Engineer: What are the two chains?

Analyst: The target is a NUDIX hydrolase from unclassified Halobacteriales, possibly one domain of it, and the binder is a 66-residue minibinder.

Target sequence: MDHDTTTTWSVQGDAVVDGNTSASPQNESLVIRQGAKALVRDDDEVLLVTERRDDGSTFCTLPGGGVEAGESRQECLQREYREELNCRVDVGPPVGTCLYHHQTLPNTATVYTVFEATPAGRPRPNPRENVVACHWQDPNAPPAETLEPFQRVLANISE
Starting binder sequence: MEFDKEEVLDAIEKHFGKKISRKQAERILDAVIRQMPEDYGDYFLRHKFNPKTKSLWFENVPESER

Computed backbone of the complex, before any changes:
């Protein structure tokens, strides 16, 4: 449901929009970003991160973020995982794609590829990146503050 | 199962609460297609859309599963 578009979204890894509009005219102001998210499993559980917004509220999501200029989706995920969790990650095959609509200005849609991923060590949250926790989660019962597209991702993988 | 472009565009528009135009939905679909792995060969795009939650998930369906 999207009856009010003033919902604050996190800039700390979910949405970074820089500068340039697409080839569309300025009056069609939808920015389309590419992003990558990591699906890290341990037995039947999936790794979630908790991020803090500027207003102090928190939300849960998969590790990852927006693709920066000059990097692949895999390179993005390796960079984001190291930034957020102080750990290298081996990026495996993609499992699917989900969409996230950032309803702040500018109007932004991120196309996230979700990759299976394997940490090369123990993940540790980086508070400097506003990642305040990480935990293993039963994908059938994610926390209520999990961003809606990633609730759907978790439901699809728990089939 | 074959790609039905109109059905996928309808799902994208519903996912965004109809706050985007059909042309903007086409741009999003193009971006989804470009993010599918090229090493899958010939694929059909499959989407899973929940009309109650408006959740939308995309998979490539390999030709071998047709």
């Amino acid at each position: 449901m999207d009856h009010d578009t003033t919902t604050t979204w996190s800039v700390q890894g979910d949405a970074v929009v820089d500068g340039n509009t697409s080839a569309s005219p300025q009056n069609e102001s939808l920015v389309i970003r590419q992003g990558a998210k990591a699906l890290v499993r341990d037995d039947d559980e999936v790794l979630l991160v908790t991020e803090r917004r500027d207003d102090g509220s928190t939300f849960c999501t998969l590790p990852g973020g927006g693709v920066e200029a000059g990097e692949s989706r895999q390179e993005c995920l390796q960079r984001e995982y190291r930034e957020e969790l102080n750990c290298r990650v081996d990026v495996g095959p993609p499992v699917g794609t989900c969409l996230y609509h950032h309803q702040t200005l500018p109007n932004t849609a991120t196309v996230y590829t979700v990759f299976e991923a394997t940490p090369a060590g123990r993940p540790r949250p980086n508070p400097r990146e506003n990642v305040v926790a990480c935990h293993w989660q039963d994908p059938n019962a994610p926390p209520a503050e999990t961003l809606e597209p990633f609730q759907r991702v978790l439901a699809n993988i728990s089939e | 199962m074959e790609f039905d472009k109109e059905e996928v565009l309808d799902a994208i528009e519903k996912h965004f609460g109809k706050k985007i135009s059909r042309k903007q939905a086409e741009r999003i679909l193009d971006a989804v297609i470009r993010q599918m792995p090229e090493d899958y060969g010939d694929y059909f795009l499959r989407h899973k859309f929940n009309p109650k939650t408006k959740s939308l998930w995309f998979e490539n369906v390999p030709e071998s599963e047709r």

Engineer: Where does the binder sit, and how are effects judged?

Analyst: Its two helices and second strand cover a mostly apolar face of the target. Binder Ile28 lies against target Leu30, Ile32 and Leu99, while binder Trp57 spreads over target residues 95 to 98, Val114, Val153 and Asn156. The backbone of binder Phe58 pairs with that of target Thr97. Polar contacts surround this, notably from binder Gln35 to target Arg73, Val111 and Thr113. The structures and every effect discussed here are calculated from modelled interfaces; no experiment has tested them.

Engineer: Round one combines Phe16Lys + Val32Leu + Phe58Asn + Glu59Met, touching both helices and the second strand. What happens?

Analyst: Computed binding goes down sharply, so the parent sequence stays as it is. Phe16 had covered target Leu99, His101 and Ala109, Val32 had touched Thr97, and Phe58 had covered Thr97 and Leu99. The new model is too uncertain to show what replaces those contacts. A charged lysine beside Leu99 and Ala109 is a likely cost, but four replacements share the result.

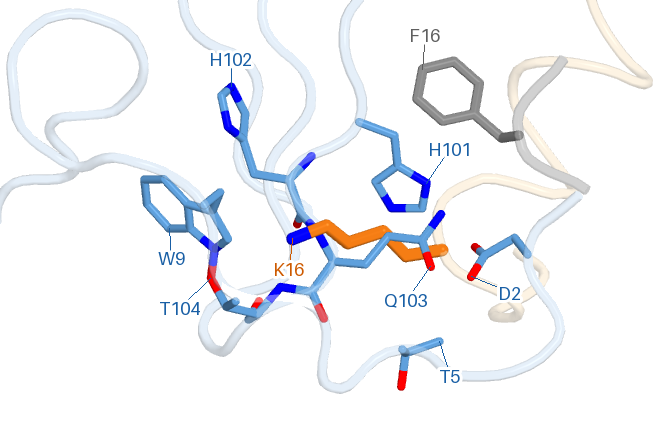
Close-up of Phe16Lys, with the variant laid onto the earlier pose: old side chain gray, new one orange, and target residues, including His101 and Thr104, blue. Here and below, any dashes link polar atoms that lie close in one sampled model; some don't hold up in repeat predictions, and the text doesn't count them.

Engineer: Round two is Lys19Arg + Gln24Met + Arg27Tyr + Lys48Thr. How does that set fare?

Analyst: It is computed to be unfavorable, a plain loss, and is not carried forward. Arg19 gains a hydrogen bond to target His101, and Met24 shifts from Leu30 to Ile32. Tyr27, however, gives up arginine's side-chain bond to the Leu30 backbone and its contact with Ile32, resting on target Ser10 and Val11 instead. Thr48 still only grazes Asn156. The whole pose moves: Phe16 reaches Leu30, but Ile28 leaves Leu30 and Ser55 leaves Arg152. Losing arginine's anchor probably contributes.

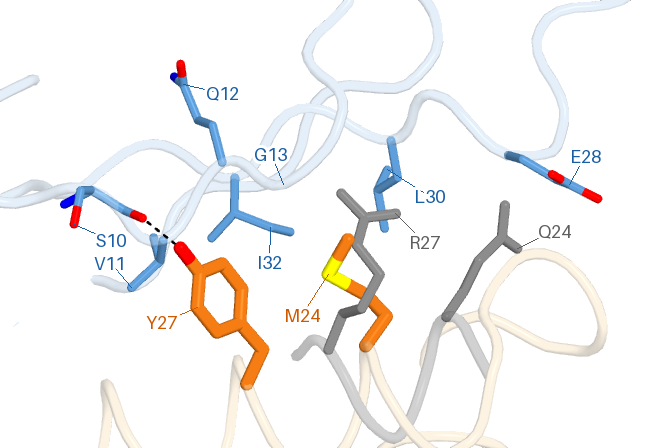
Close-up of Arg27Tyr and Gln24Met, with target Ser10, Val11, Leu30 and Ile32 among the residues drawn.

Engineer: Round three puts Ile12Lys in the first helix and Arg27Pro + Met36Lys in the second. What is the prediction?

Analyst: The modelled interface deteriorates badly, and the parent sequence is kept. Arg27 had bonded to the target's Leu30 backbone and covered Ile32; Ile12 and Met36 had only light contact with Leu99 and Arg73. No dependable new arrangement emerges. Proline fits poorly inside a helix, so Arg27Pro may disturb more than its own contacts, though the replacements are not separated.

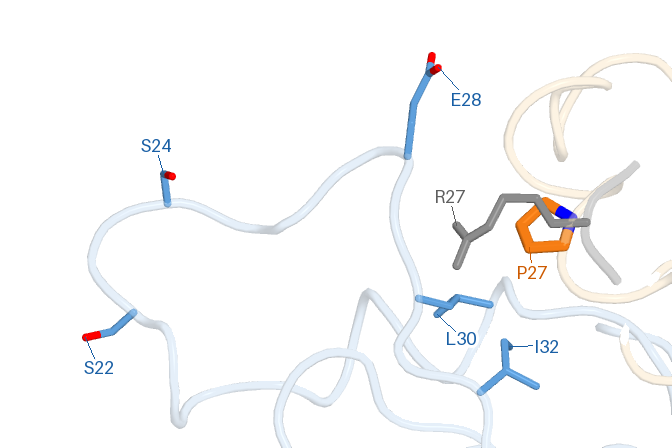
Close-up of Arg27Pro, with target Glu28, Leu30 and Ile32 among the residues drawn.

Engineer: And round four, Ile12Tyr + Phe16Leu + Phe58Asn?

Analyst: A large predicted loss, so nothing is carried forward. The first two positions face target Leu99, with Phe16 also covering His101 and Ala109. Phe58 adds packing on Thr97 and Leu99 to its backbone pairing. The variant's contacts cannot be read reliably. Asparagine replaces an apolar ring with a small polar group, a plausible part of the cost, but the trio hides each share.

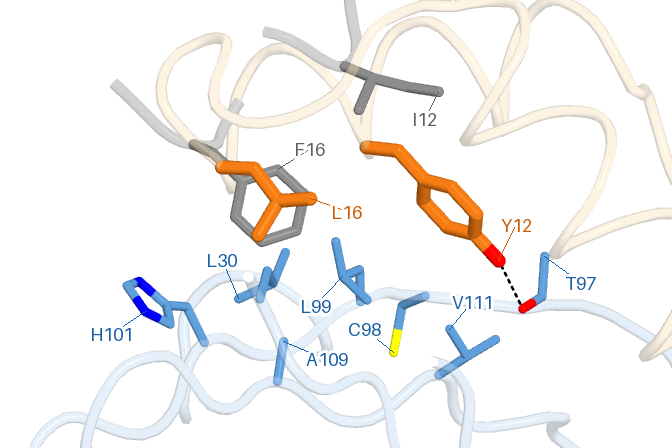
Close-up of Phe16Leu and Ile12Tyr, with target Leu99, His101 and Ala109 among the residues drawn.

Engineer: Round five stays within the second helix: Gln24Ser + Ile28Trp + Gln35Leu. Does it help?

Analyst: No, it is predicted to diminish binding greatly, and the parent sequence is unchanged. Gln24 had covered target Leu30, and Ile28 had filled the space among Leu30, Ile32 and Leu99. Gln35's side chain had bonded to the Val111 backbone and to Thr113, while its own backbone bonded to Arg73. The new pose is unreliable. Leucine's side chain cannot form hydrogen bonds, which may account for some of the damage.

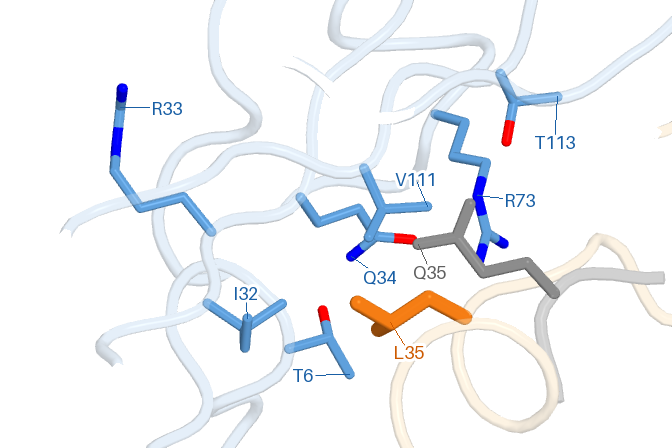
Close-up of Gln35Leu, with target Arg73, Val111 and Thr113 among the residues drawn.

Engineer: Round six is Phe16Tyr + Ala31Tyr + Met36Gln + Leu56Met. Which way does it go?

Analyst: Computed binding goes down by a large margin, and the set is dropped. Phe16 is the main contact here, against target Leu99, His101 and Ala109. Ala31 sits near Ile32 and Val111, Met36 near Arg73, and Leu56 near residues 97 to 99. The model gives no trustworthy replacement contacts. Tyrosine's hydroxyl may suit the apolar surroundings of position 16 poorly, but the other three could matter as much.

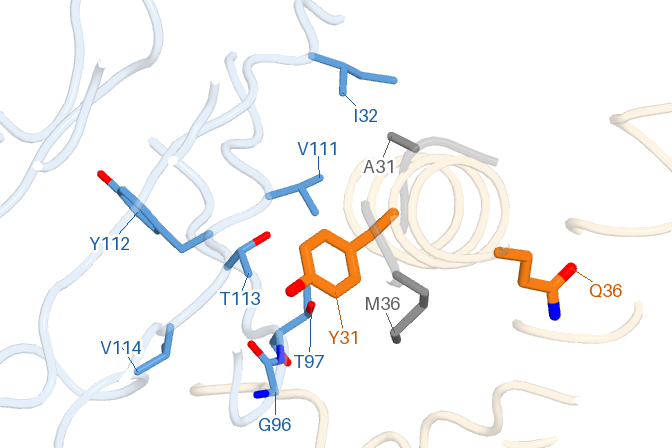
Close-up of Ala31Tyr and Met36Gln, with the variant laid onto the earlier pose and target Ile32, Val111 and Thr113 among the residues drawn.

Engineer: Round seven swaps one basic residue for another twice, Lys19Arg + Arg27Lys, and adds Val32Lys. What do the predictions say?

Analyst: The combination is computed to be strongly unfavorable; the parent sequence remains. Lys19 had brushed target His101, Arg27 had held the Leu30 backbone and Ile32, and Val32 had rested on Thr97. What the new side chains do is unclear. Lysine at position 32 is longer than valine and charged, so it may fit badly, but Arg27Lys is not cleared of blame.

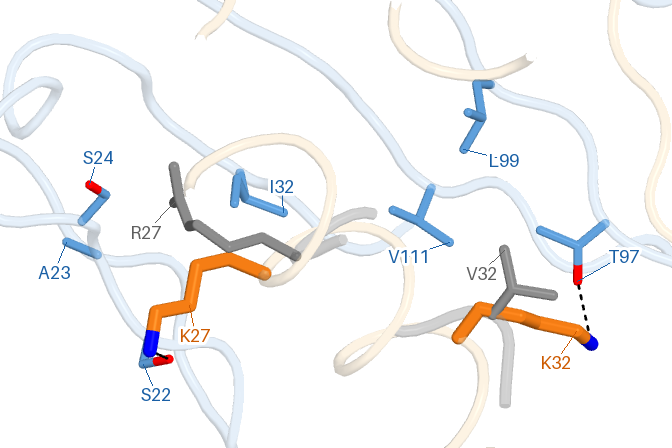
Close-up of Arg27Lys and Val32Lys, with target Ile32, Thr97 and Val111 among the residues drawn.

Engineer: Round eight is Val32Phe + Tyr40Val in the second helix, plus Trp57Ile in the second strand. Better or worse?

Analyst: Much worse by prediction, so it goes no further. Trp57 had the broadest contact of all, spanning target Val95, Gly96, Thr97, Cys98, Val114, Val153 and Asn156. Val32 had touched Thr97, and Tyr40 had skimmed Pro94. No new contacts can be assigned with confidence. Isoleucine is apolar but far smaller than tryptophan, so it probably leaves part of that surface uncovered.

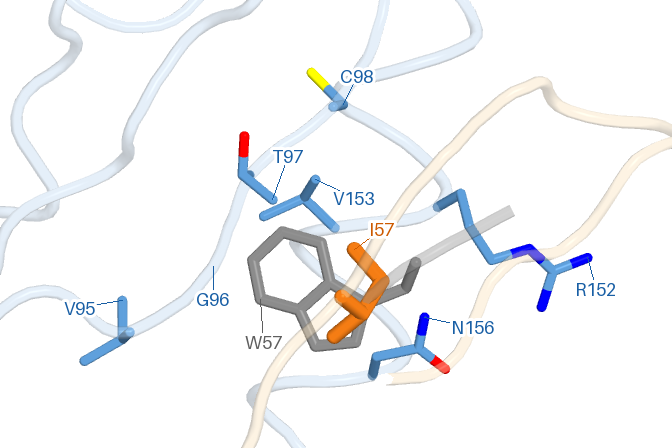
Close-up of Trp57Ile, with target Val95, Thr97, Cys98 and Val153 among the residues drawn.

Engineer: Round nine offers Lys19Glu + Lys23Asn + Ile28Tyr + Tyr40Trp. What is the result?

Analyst: There is a large predicted loss, and the parent sequence carries on. Ile28 had been wedged among target Leu30, Ile32 and Leu99. Lys19 and Tyr40 had made only slight contact with His101 and Pro94, and Lys23 had none that lasted. The resulting pose is too doubtful to interpret. Tyrosine is much bulkier than isoleucine and may not fit that space, though the joint result cannot prove it.

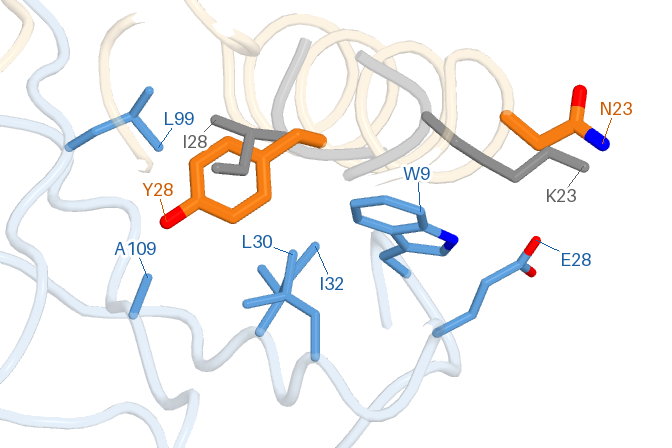
Close-up of Ile28Tyr and Lys23Asn, with target Leu30, Ile32 and Leu99 among the residues drawn.

Engineer: Round ten is Met36Leu + Tyr40Trp + Trp57Asn. How does the interface respond?

Analyst: The modelled interface deteriorates heavily, leaving the parent sequence in place. The broad contact from Trp57 to target residues 95 to 98, Val114 and the helix at Val153 and Asn156 is again what is at stake. Met36 and Tyr40 had only light contacts, with Arg73 and Pro94. The model offers no settled alternative. Asparagine is small and polar, a likely poor stand-in for a large aromatic ring.

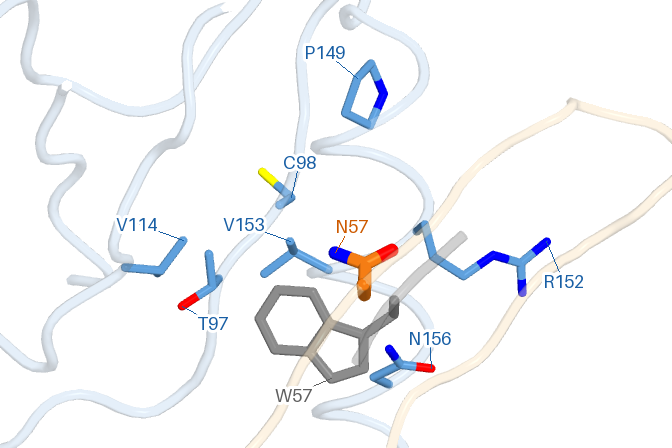
Close-up of Trp57Asn, with target Cys98, Val114, Val153 and Asn156 among the residues drawn.

Engineer: Round eleven changes three residues in the second strand: Ser55Arg + Trp57Thr + Phe58Gly. What follows?

Analyst: The set is predicted to diminish binding strongly and is not kept. Ser55 had bonded to target Glu148 and leaned on Arg152, Trp57 had its wide apolar contact, and Phe58 had covered Thr97 and Leu99. Their replacements have no reliable modelled positions. Arg55 would bring positive charge near Arg152, which may repel it, but losing two aromatic side chains at once is an equally open explanation.

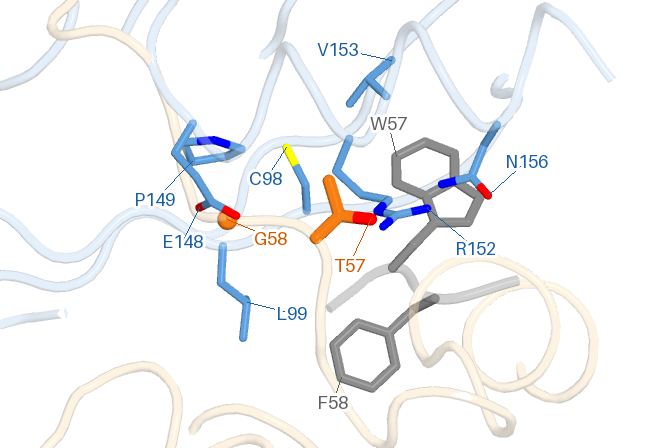
Close-up of Trp57Thr and Phe58Gly, with the variant laid onto the earlier pose and target Cys98, Leu99 and Val153 among the residues drawn.

Engineer: Round twelve spreads out more: Phe16Met + Asp39Asn + Asn50Asp + Glu63Pro. What is predicted?

Analyst: Computed binding goes up plainly, and all four replacements enter the parent sequence. Met16 keeps target His101 and Ala109 but gives up Leu99. Asp50, like Asn50, just grazes Arg152; positions 39 and 63 have no lasting contact before or after. The pose shifts, letting His15 cover His101 and bond to its backbone, while the backbones of Leu56 and Leu99 pair. Phe58 loses Leu99. Methionine's flexibility may ease the shift, but no single replacement can claim the gain.

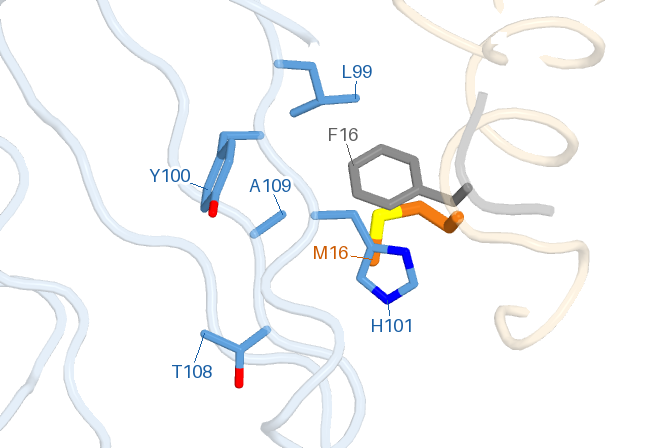
Close-up of Phe16Met, with target Leu99, His101 and Ala109 among the residues drawn.

Engineer: On that new parent sequence, round thirteen makes Lys23Ala + Gln24Pro + Ile28Gly + Tyr40Lys, all in the second helix. The effect?

Analyst: It is computed to be highly unfavorable, so the round-twelve design stands. In it, Gln24's side chain bonds to the backbones of target Asn27 and Glu28, and Ile28 still covers Leu30, Ile32 and Leu99. Tyr40 touches Pro94 lightly, and Lys23 has no steady partner. The variant yields no clear pose. Proline and glycine both tend to weaken helices, a probable problem here.

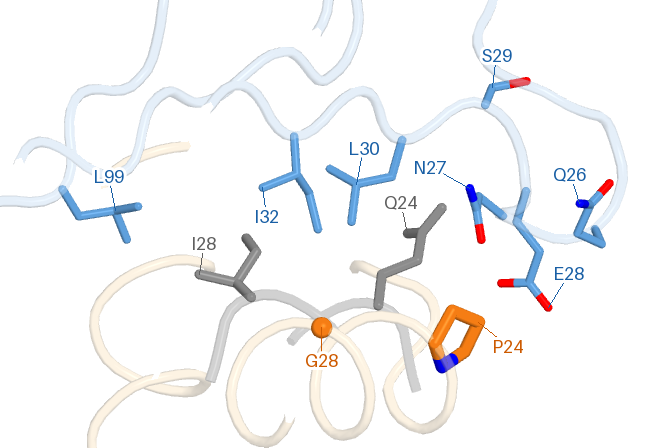
Close-up of Gln24Pro and Ile28Gly, with the variant laid onto the earlier pose and target Asn27, Glu28, Leu30 and Leu99 among the residues drawn.

Engineer: Round fourteen is Lys18Asn + Ala31Glu + Pro37Glu, which makes the binder more acidic. Does that pay?

Analyst: The modelled interface improves plainly, and all three replacements join the parent sequence. Glu31 now rests on target Ile32 and Val111, which Ala31 scarcely reached. Glu37 gives up proline's contact with Pro94, and position 18 stays clear of the target. Elsewhere, Arg27 covers Ile32, Gln35 bonds to the Thr113 backbone, and the existing Glu38 forms a salt bridge with Arg73, while Val32 leaves Thr97. That attraction between opposite charges may help, but the source of the gain is not isolated.

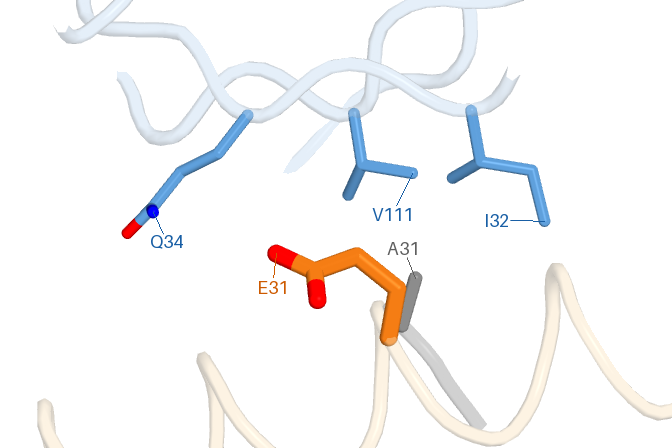
Close-up of Ala31Glu, with target Ile32, Gln34 and Val111 drawn.

Engineer: Round fifteen reverses two charges, Arg27Glu + Glu38Lys, and adds Tyr40Trp + Lys48Trp. What now?

Analyst: There is a large predicted loss, and the parent sequence is retained. This time the new contacts can be read. Glu27 no longer reaches target Leu30 or Ile32, and Lys38 loses the salt bridge with Arg73. Trp40 leaves Pro94 for Glu28 and Ser29, and Trp48 has no steady contact. The pose shifts, costing His15 its bond to the His101 backbone and Trp57 its contact with Val95. Like charges at Lys38 and Arg73 probably contribute.

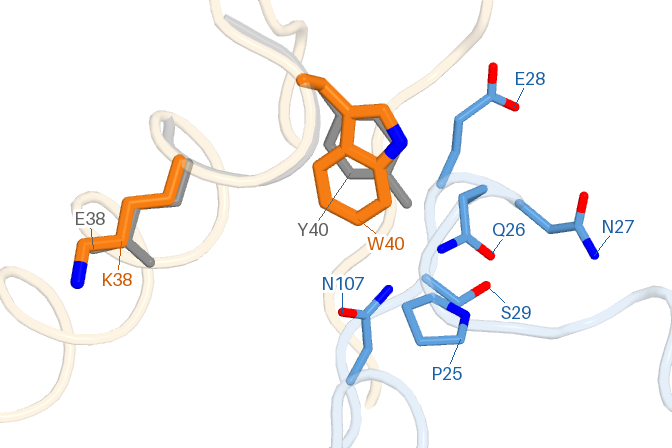
Close-up of Tyr40Trp and Glu38Lys, with the old binder laid onto the new pose and target Glu28, Ser29 and Asn107 among the residues drawn.

Engineer: Round sixteen is Glu7Lys + Tyr43Pro + Asn60His. Do these matter?

Analyst: Hardly: computed binding stays about level, so they are not carried forward. None of the three positions has a steady target contact before or after, which fits the flat result. Tyr40 does gain a hydrogen bond to the target's Pro94 backbone, with no clear overall benefit.

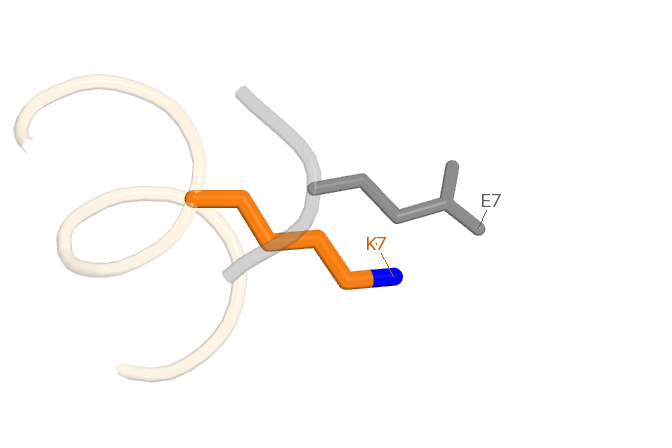
Close-up of Glu7Lys, where no target residue is close enough to be drawn.

Engineer: Round seventeen is Ile28Phe + Tyr40Arg + Trp57Met. Where does that land?

Analyst: Far below the parent sequence in predicted binding, which therefore stays unchanged. Ile28 had covered target Leu30, Ile32 and Leu99, Tyr40 had covered Pro94, and Trp57 had spanned residues 95 to 98, Val114 and Val153. The variant has no dependable pose. Methionine is apolar but lacks tryptophan's broad aromatic surface, one likely cost among three.

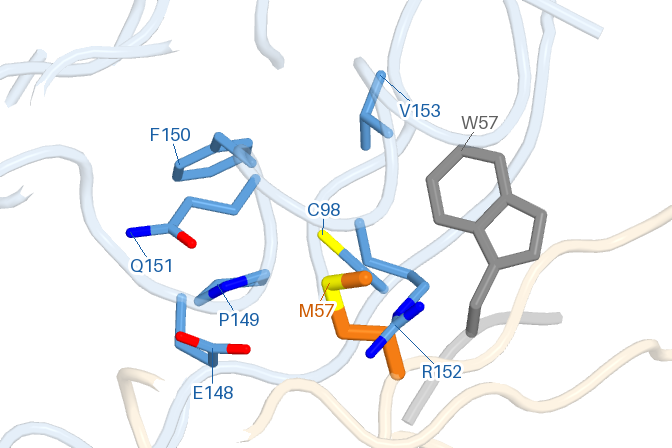
Close-up of Trp57Met, with the variant laid onto the earlier pose and target Cys98, Arg152 and Val153 among the residues drawn.

Engineer: Which design is best overall?

Analyst: The round-fourteen design, predicted to bind far better than the start. It carries Phe16Met, Lys18Asn, Ala31Glu, Pro37Glu, Asp39Asn, Asn50Asp and Glu63Pro.

Final binder sequence: MEFDKEEVLDAIEKHMGNKISRKQAERILDEVIRQMEENYGDYFLRHKFDPKTKSLWFENVPPSER

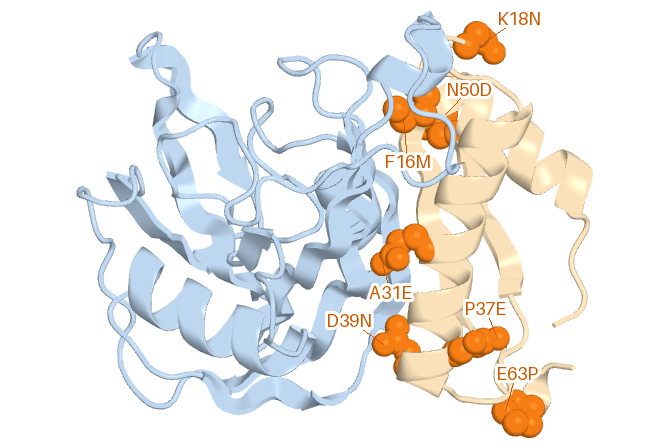
The whole final complex, with the target pale blue, the binder pale orange, and side chains that differ from the start shown as orange spheres.

Engineer: So what does this target want from a binder?

Analyst: The predictions favor a broad apolar core with matched polar contacts around it. At position 57 they favor tryptophan over target residues 95 to 98, Val114 and Val153: isoleucine, asparagine, threonine and methionine all appear in sets with large losses. At 28 they favor isoleucine against Leu30, Ile32 and Leu99; larger aromatics and glycine fare badly, again always in company. Position 16 accepts methionine in an improved set.

Around that core, they favor Gln35 for its hydrogen bonds to Val111 and Thr113, arginine at 27 near Leu30 and Ile32, and acidic residues facing target arginines: Glu38 toward Arg73, and Asp50, which forms a salt bridge with Arg152 in the final model. Glu31 also sits well on Ile32 and Val111.

What they advise against is shrinking Trp57, putting proline or glycine in the second helix, or placing positive charge opposite Arg73 or Arg152. Since nearly every round mixes replacements, these are leanings rather than isolated effects. Positions 7, 43 and 60, away from the target, look tolerant of change but offer little predicted gain.